# Mutating an antibody Fv against an LGFP repeat protein

The target was an LGFP repeat-containing protein from Microbacterium.

Target sequence: QYPTGPVVCGKLQDGCYQNFQGGAISWTESTGAWETHGVIRTYWRAQDFERGEMGYPTGAVKQMSDAAEQSFQGGTARWDAQTDSVSLIR

Starting Fv, numbered sequentially along each chain: VH: QVQLQQSGAELSKPGASVKMSCKASGYDFTGNFMHWIKQRPGQGLEWIGYILPQFDYAEYNQNFKDKATLTADKSSSTAYMELSSLTSEDSAVYYCARNVQITGYWGQGTTLTVSS VL: DIQLTQSPSSLAVSAGDNVTMSCKSSQSLEGFFFGKDGLAWYQQKPGQSPKLLIYWASNRYSGVPDRFTGSGSGTDFTLTISRVQVEDLAIYYCHQSDDLRTFGGGTKLEIK

The two are predicted to dock like this:
Amino acid sequence: QYPTGPVVCGKLQDGCYQNFQGGAISWTESTGAWETHGVIRTYWRAQDFERGEMGYPTGAVKQMSDAAEQSFQGGTARWDAQTDSVSLIR
Amino acid sequence: QVQLQQSGAELSKPGASVKMSCKASGYDFTGNFMHWIKQRPGQGLEWIGYILPQFDYAEYNQNFKDKATLTADKSSSTAYMELSSLTSEDSAVYYCARNVQITGYWGQGTTLTVSS
Amino acid sequence: DIQLTQSPSSLAVSAGDNVTMSCKSSQSLEGFFFGKDGLAWYQQKPGQSPKLLIYWASNRYSGVPDRFTGSGSGTDFTLTISRVQVEDLAIYYCHQSDDLRTFGGGTKLEIK
């Protein structure tokens, strides 16, 4: 994917991010770099990204037939296709 | 069962503001997006924005950023939309819709008439 | 913004005909919903709220007759109505559920 902005640092936990056409990559020394996009990134944005209870992403999306999950410092975000909803599992 | 009950018809003057409501029942109001949609007479559907009540977080269609304000009251399971600086272009039916299986549940609509 | 272009804007058919209508998206609708195309079809009969017919491009919503079929992926989507009935008189809208939701302009179906 093509970057749409510069690397921005100075975030909580000395984090950095960079926006791309389809999402963003967020990094801290402890979590490593992980991409977020789609409805899970929308949910993360709605709770103020890393400033909220979720913290930073800690893994890649695990896609299943009717669900997707992505781990964050504060829990796992789960999208359920049957209900078209996202929740945080702790 | 899921129900979305919208407030009654509104008659307003240009330049005023109006606030309409959408009361939800039969599901977890707090954890679900509530969308608002505009339909002018004889015209198509236009998405205004959504609110996720869990976080008091709203996002808007660019065309409505200076027109609509979305809020929610978790204790009463009621979503609200305020429209400001009304003009005749705001005369429309406004729907709320819950995001289940891509907005499968819609309110009955609130008709707003803006006339001088 | 994702633009949805529906065609035709209107059509008139006899009861019993099969009809096909198109929805084209300015951007792919893959990926936002992790393996689902965020494309839906709605029916709006005169004086009524829109009703969901098809979600995730091809899934029929509960209670929708099997003569309504959604198909397509990515940018090109189709709603087919087999053996059209008089009660199918409506405007049909496609809708995408990306970050910014949008509706197509609609296809008006009339029964001769």

All structures and effects on binding here are a model's predictions, presumably sensible but never measured.

## Design 1

VH G31S/Q54E ranked higher than the starting Fv and became the reference. In CDR-H2, VH Gln54 had only grazed target Tyr43, whereas glutamate formed a hydrogen bond with it. VH Ser31 gained a faint contact with target Ser85. A carboxylate is a good acceptor for a tyrosine hydroxyl, making that bond the likelier cause, although neither mutation was tested alone.

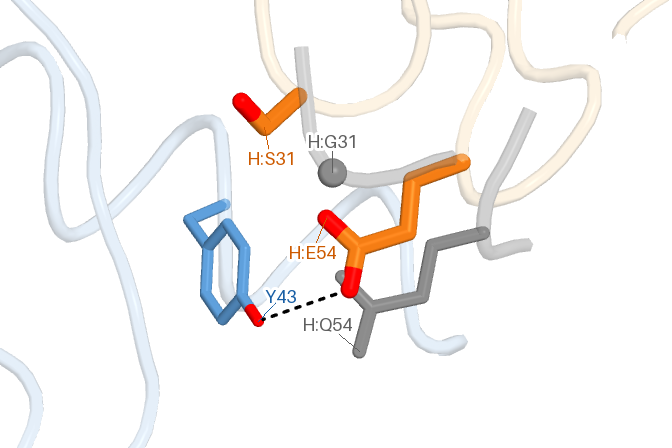
VH Q54E and G31S with target Tyr43, showing old side chains in gray, new ones in orange and the target in blue. Throughout, dashed lines are the polar contacts of just the one model drawn; the discussion ignores those that don't recur across predictions.

## Design 2

VH Y57I/N99D with VL F34I/W56F was predicted to be very harmful. The model could not place this Fv reliably, leaving only the old contacts to interpret. VL Phe34 had nestled among target residues including Val39, Ile40 and Trp79, VL Trp56 had also met that tryptophan, and VH Tyr57 had hydrogen-bonded to target Arg45. Shrinking these aromatics may have cost packing, while VH Asp99 may have repelled target Asp84.

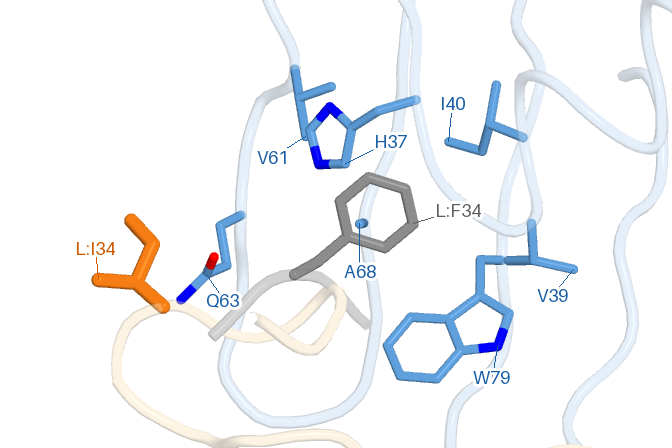
VL F34I, overlaid on the reference pose, with target His37, Val39, Ile40, Val61, Gln63, Ala68 and Trp79.

## Design 3

VL G31Y/D99N ranked far lower, and its binding mode was uncertain. VL Asp99 had formed a salt bridge with target Arg45, which neutral asparagine cannot reproduce. VL Gly31 had hydrogen-bonded through its backbone to target His37, an arrangement that a bulky tyrosine might have disturbed.

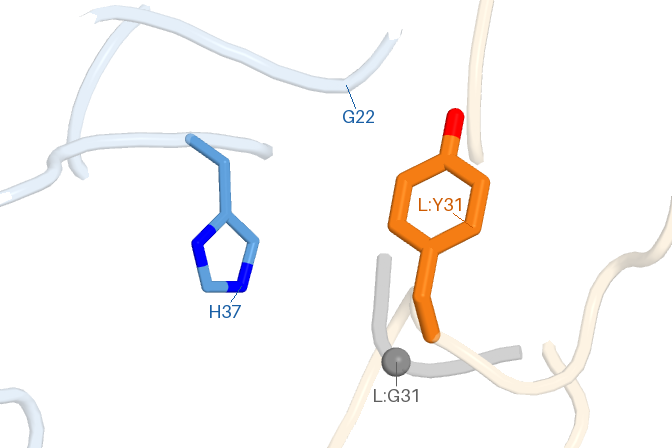
VL G31Y with target Gly22 and His37.

## Design 4

Predicted binding was much weaker with VH Y57Q/Q101N, and no dependable complex emerged. VH Tyr57 had bonded to target Arg45 and rested against Ala46 in the same helix, while VH Gln101 had lain against target Asp84. Both replacements were still polar, so the lost ring surface or the shorter reach may have mattered.

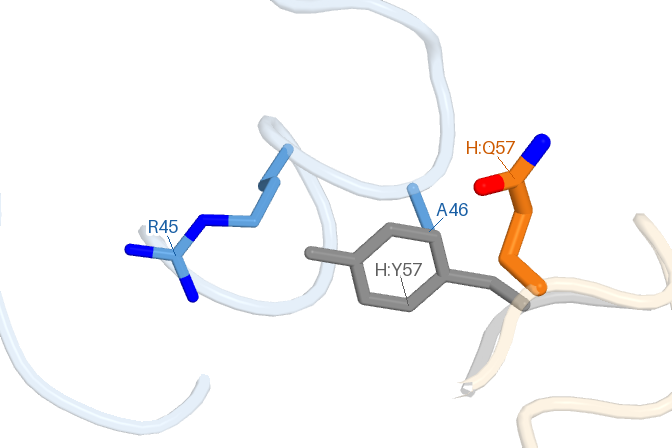
VH Y57Q with target Arg45 and Ala46.

## Design 5

VH E54F with VL G35S was computed to be strongly unfavorable. The new contacts could not be trusted, but phenylalanine has no way to keep the hydrogen bond from VH Glu54 to target Tyr43. VL Gly35 had merely brushed target Gln63, so any cost there may have come from loop geometry.

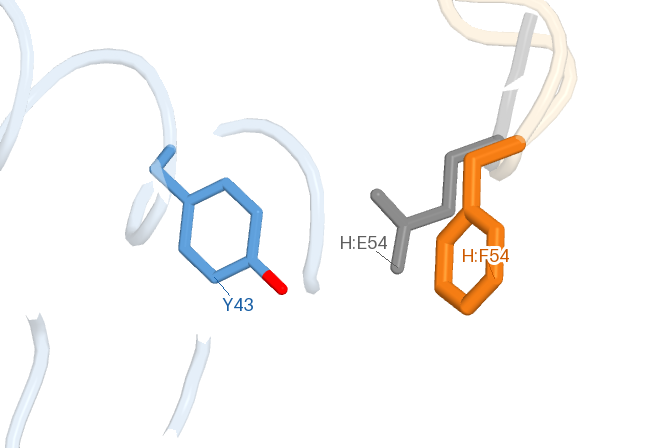
VH E54F, overlaid on the reference pose, with target Tyr43.

## Design 6

VL F32L/G35I was predicted to destabilize the complex greatly, leaving the Fv's position unresolved. VL Phe32 had covered target Gly38, where the lack of a side chain lets a ring approach the backbone. Losing that contact was one possible cause. Another was that branched isoleucine could not adopt the shape glycine had allowed in CDR-L1.

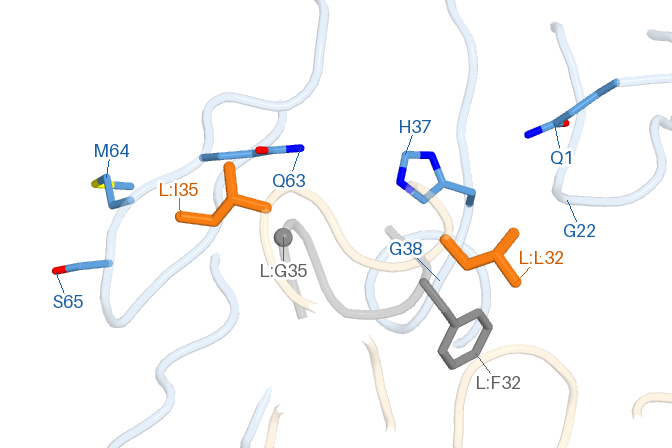
VL F32L/G35I with target residues including His37, Gly38 and Gln63.

## Design 7

VH E54F/Q101A with VL F32I/F33Y ranked far below the reference and gave no reliable structure. The mutations removed the hydrogen-bond partner of target Tyr43, trimmed the side chain beside target Asp84, and altered the VL residues lying against target Gly38 and Trp79. Their effects could not be separated.

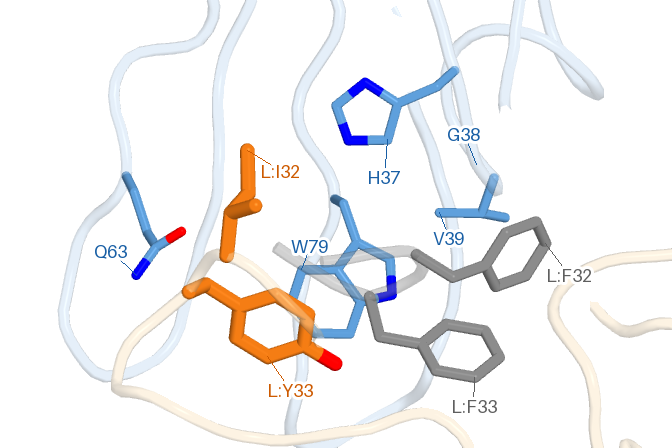
VL F32I/F33Y, overlaid on the reference pose, with target His37, Gly38, Val39, Gln63 and Trp79.

## Design 8

VH F33V/F55L with VL F32L/F33L was predicted to be severely harmful, and its docking was ambiguous. The VH rings had contacted target Thr42, Tyr43, Ala46 and Gln47, and the VL rings target Gly38 and Trp79. The replacements were hydrophobic too, suggesting that size or shape mattered at one or more of these sites.

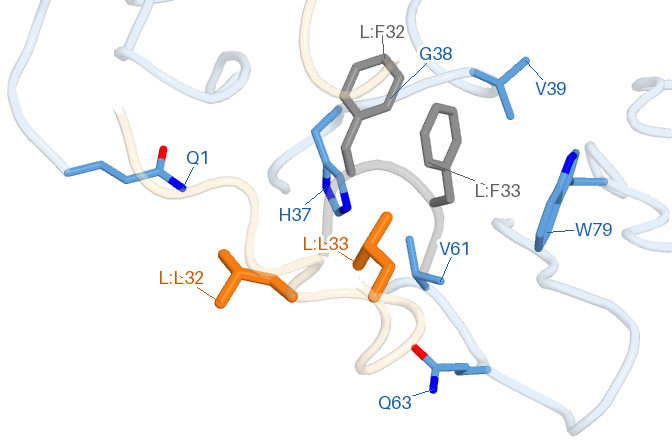
VL F32L/F33L, overlaid on the reference pose, with target residues including Gly38, Val39 and Trp79.

## Design 9

With VH V100R/Q101Y, predicted binding was much stronger, and this design replaced design 1 as the reference. In CDR-H3, VH Val100 had hardly reached target Asp84. Arginine lay along target Gly38 and Val39 and hydrogen-bonded to target Thr42. VH Gln101 had engaged only target Asp84, whereas tyrosine met target Val39 and Trp79 and bonded to the valine's backbone. Both new residues bonded to target Asp84 through their own backbones.

The Fv shifted, giving up some CDR-L1 packing while VH Asn99 gained a bond to the backbone of target Asp84. The larger side chains probably helped by letting one loop bridge the target's helix and neighboring strands.

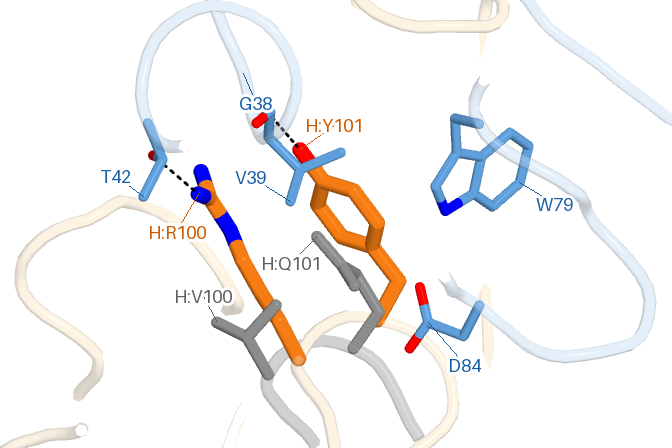
VH V100R/Q101Y with target Gly38, Val39, Thr42, Trp79 and Asp84.

## Design 10

VH S31V with VL F32Y ranked lower than design 9. VH Val31 stayed as peripheral as serine had been. VL Tyr32 gained a hydrogen bond to the backbone of target Gly38 but lost the phenylalanine's contact with target Gln1. Elsewhere, VL Asp99 lost its links to target Thr42 and Arg45, and VL Phe33 left target Ala68. These losses may have outweighed the added bond.

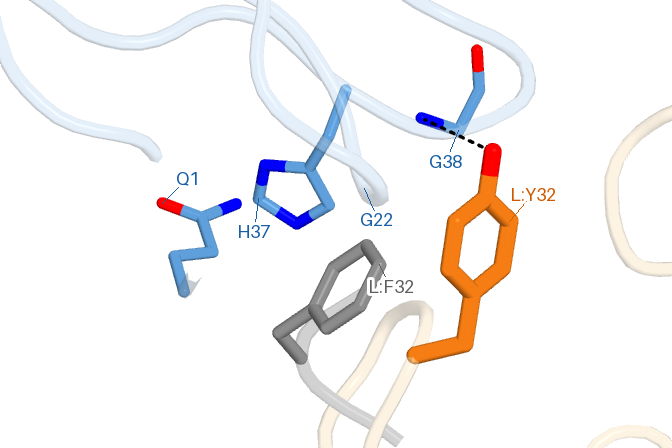
VL F32Y with target Gln1, Gly22, His37 and Gly38.

## Design 11

VH R98N/Y101F was computed to be highly unfavorable. The Fv moved, VH Phe101 held no lasting contact, and packing against target Val39, Tyr43 and Asp84 was lost elsewhere in VH. The tyrosine hydroxyl had plausibly anchored its ring to the backbone of target Val39. However, VH Arg98, which had only skimmed target Thr83, might also have supported the loop.

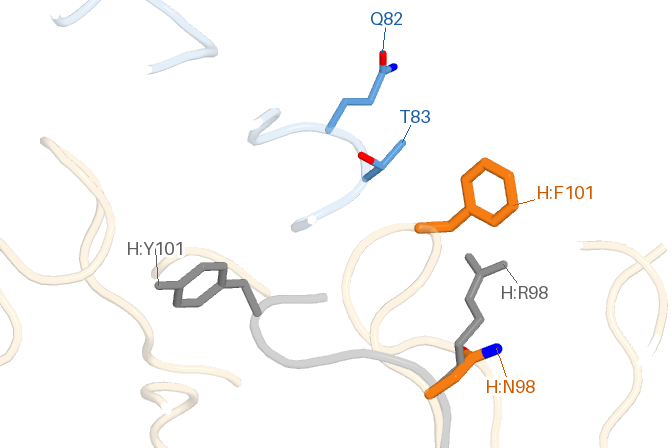
VH R98N/Y101F with target Gln82 and Thr83, the reference Fv overlaid on the variant's pose.

## Design 12

VH Y57M/N99S was predicted to destabilize the complex severely, and no trustworthy placement was found. VH Asn99 had hydrogen-bonded to the backbone of target Thr83 and Asp84, a span serine may have been too short to cover. Methionine also lacked the flat face that VH Tyr57 had offered target Arg45 and Ala46.

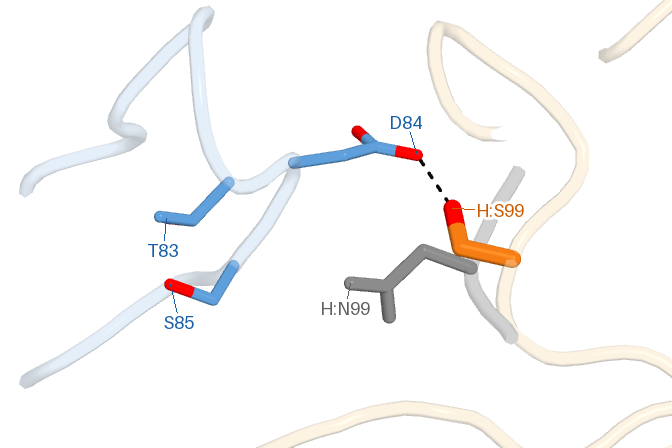
VH N99S with target Thr83, Asp84 and Ser85.

## Design 13

VH R98H/R100W was predicted to be harmless, ranking about level, so design 9 remained the reference. VH Trp100 kept the backbone bond to target Asp84 and rested on target Val39 and Thr42, perhaps making up for arginine's lost hydrogen bond to that threonine. VH His98 made no lasting contact, and VH Glu54 no longer leaned on target Tyr43. A positive charge at VH position 100 appeared dispensable.

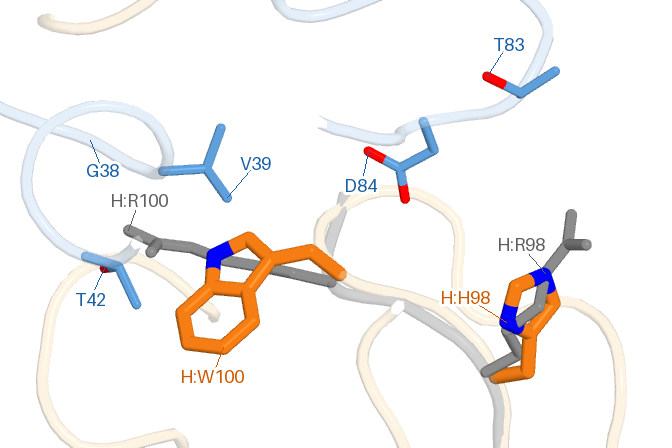
VH R98H/R100W with target Gly38, Val39, Thr42, Thr83 and Asp84.

## Design 14

VH F55A with VL W56L ranked much lower. VH Phe55 had covered target Tyr43, Ala46 and Gln47, but alanine only grazed the latter two. The Fv shifted, and new contacts, including a bond from VH Glu54 to target Gln47, apparently did not compensate. Since VL Leu56 still met target Trp79, the missing VH ring seemed the likelier cause.

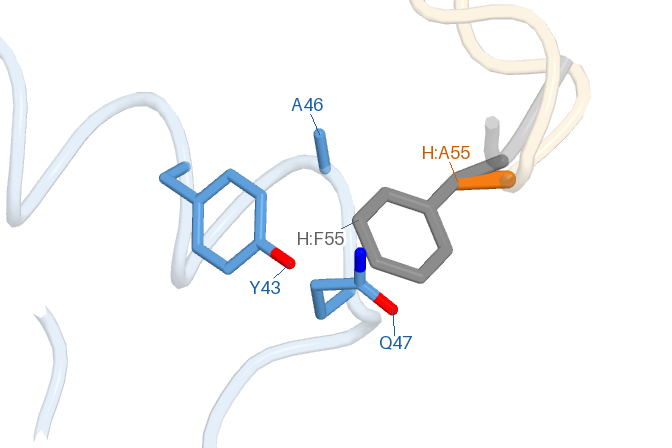
VH F55A with target Tyr43, Ala46 and Gln47.

## Design 15

VH R100Y with VL F32L/F34L/D98Y was predicted to be helpful and became the reference. VH Tyr100 set a ring against target Val39 and Thr42, as tryptophan had, while hydrogen-bonding to the threonine, as arginine had. VL Tyr98 reached target Gly22 and bonded to its backbone, where aspartate had made no stable contact.

VL Leu32 lay against target Gln1 and His37, and VL Leu34 kept target Gln63 and Trp79 but lost target Ala67 and Ala68. VL Asp99 again lost its bonds to target Thr42 and Arg45. The new tyrosines may have outweighed these losses, though no mutation was isolated.

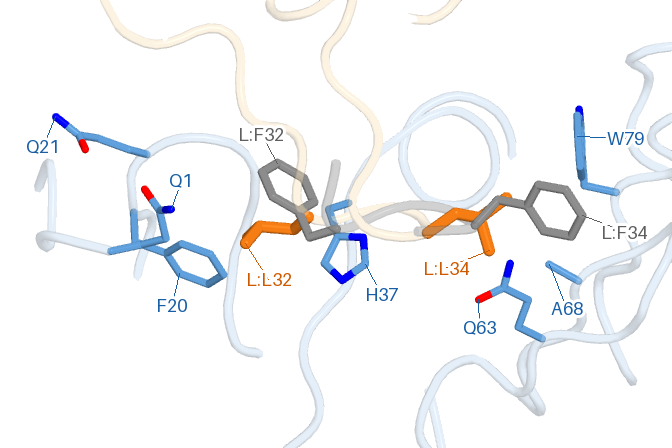
VL F32L/F34L with target residues including Gln1, His37, Gln63, Ala68 and Trp79.

## The resulting Fv

Design 15 was the best overall and ranked far above the start. It carried VH G31S/Q54E/V100Y/Q101Y and VL F32L/F34L/D98Y.

Its sequence: VH: QVQLQQSGAELSKPGASVKMSCKASGYDFTSNFMHWIKQRPGQGLEWIGYILPEFDYAEYNQNFKDKATLTADKSSSTAYMELSSLTSEDSAVYYCARNYYITGYWGQGTTLTVSS VL: DIQLTQSPSSLAVSAGDNVTMSCKSSQSLEGLFLGKDGLAWYQQKPGQSPKLLIYWASNRYSGVPDRFTGSGSGTDFTLTISRVQVEDLAIYYCHQSYDLRTFGGGTKLEIK

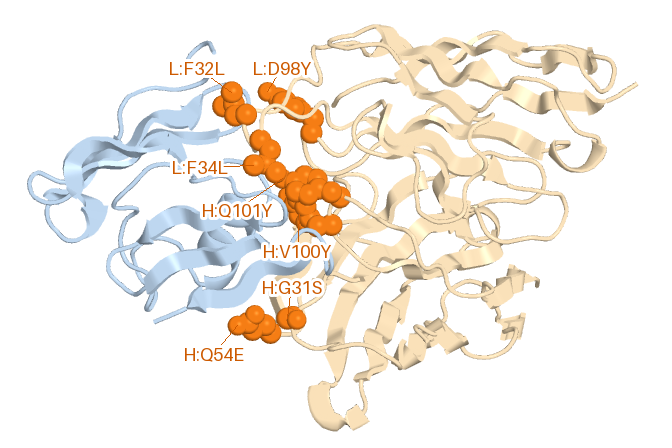
The whole complex, with the target pale blue, the Fv pale orange and side chains that differ from the start as orange spheres.

## What the predictions favored

The largest predicted gain came from big side chains at VH positions 100 and 101, reaching target Val39, Thr42 and Trp79. Tyrosines there combined packing with hydrogen bonding, although position 100 also accommodated arginine and tryptophan. VH Asn99 and the CDR-H3 backbone held target Asp84.

Along the target helix, the favored designs kept aromatics at VH 33, 55 and 57, with VH Glu54 beside target Tyr43 and VH Glu59 paired with target Arg45. In the best design, VL Phe33 filled the hydrophobic patch around target Val39, Ile40 and Trp79, VL Trp56 flanked that tryptophan, and VL Tyr98 extended the interface to target Gly22. Leucine sufficed at VL 32 and 34 in that setting.

The predictions argued against removing the helix-facing rings, shrinking VL Trp56, dropping the hydroxyl of VH Tyr101, or replacing VH Glu54, VH Asn99 or the glycines at VL 31 and 35. Each of these cautions rests on combined mutations, so it is firmer for the combination than for any single residue.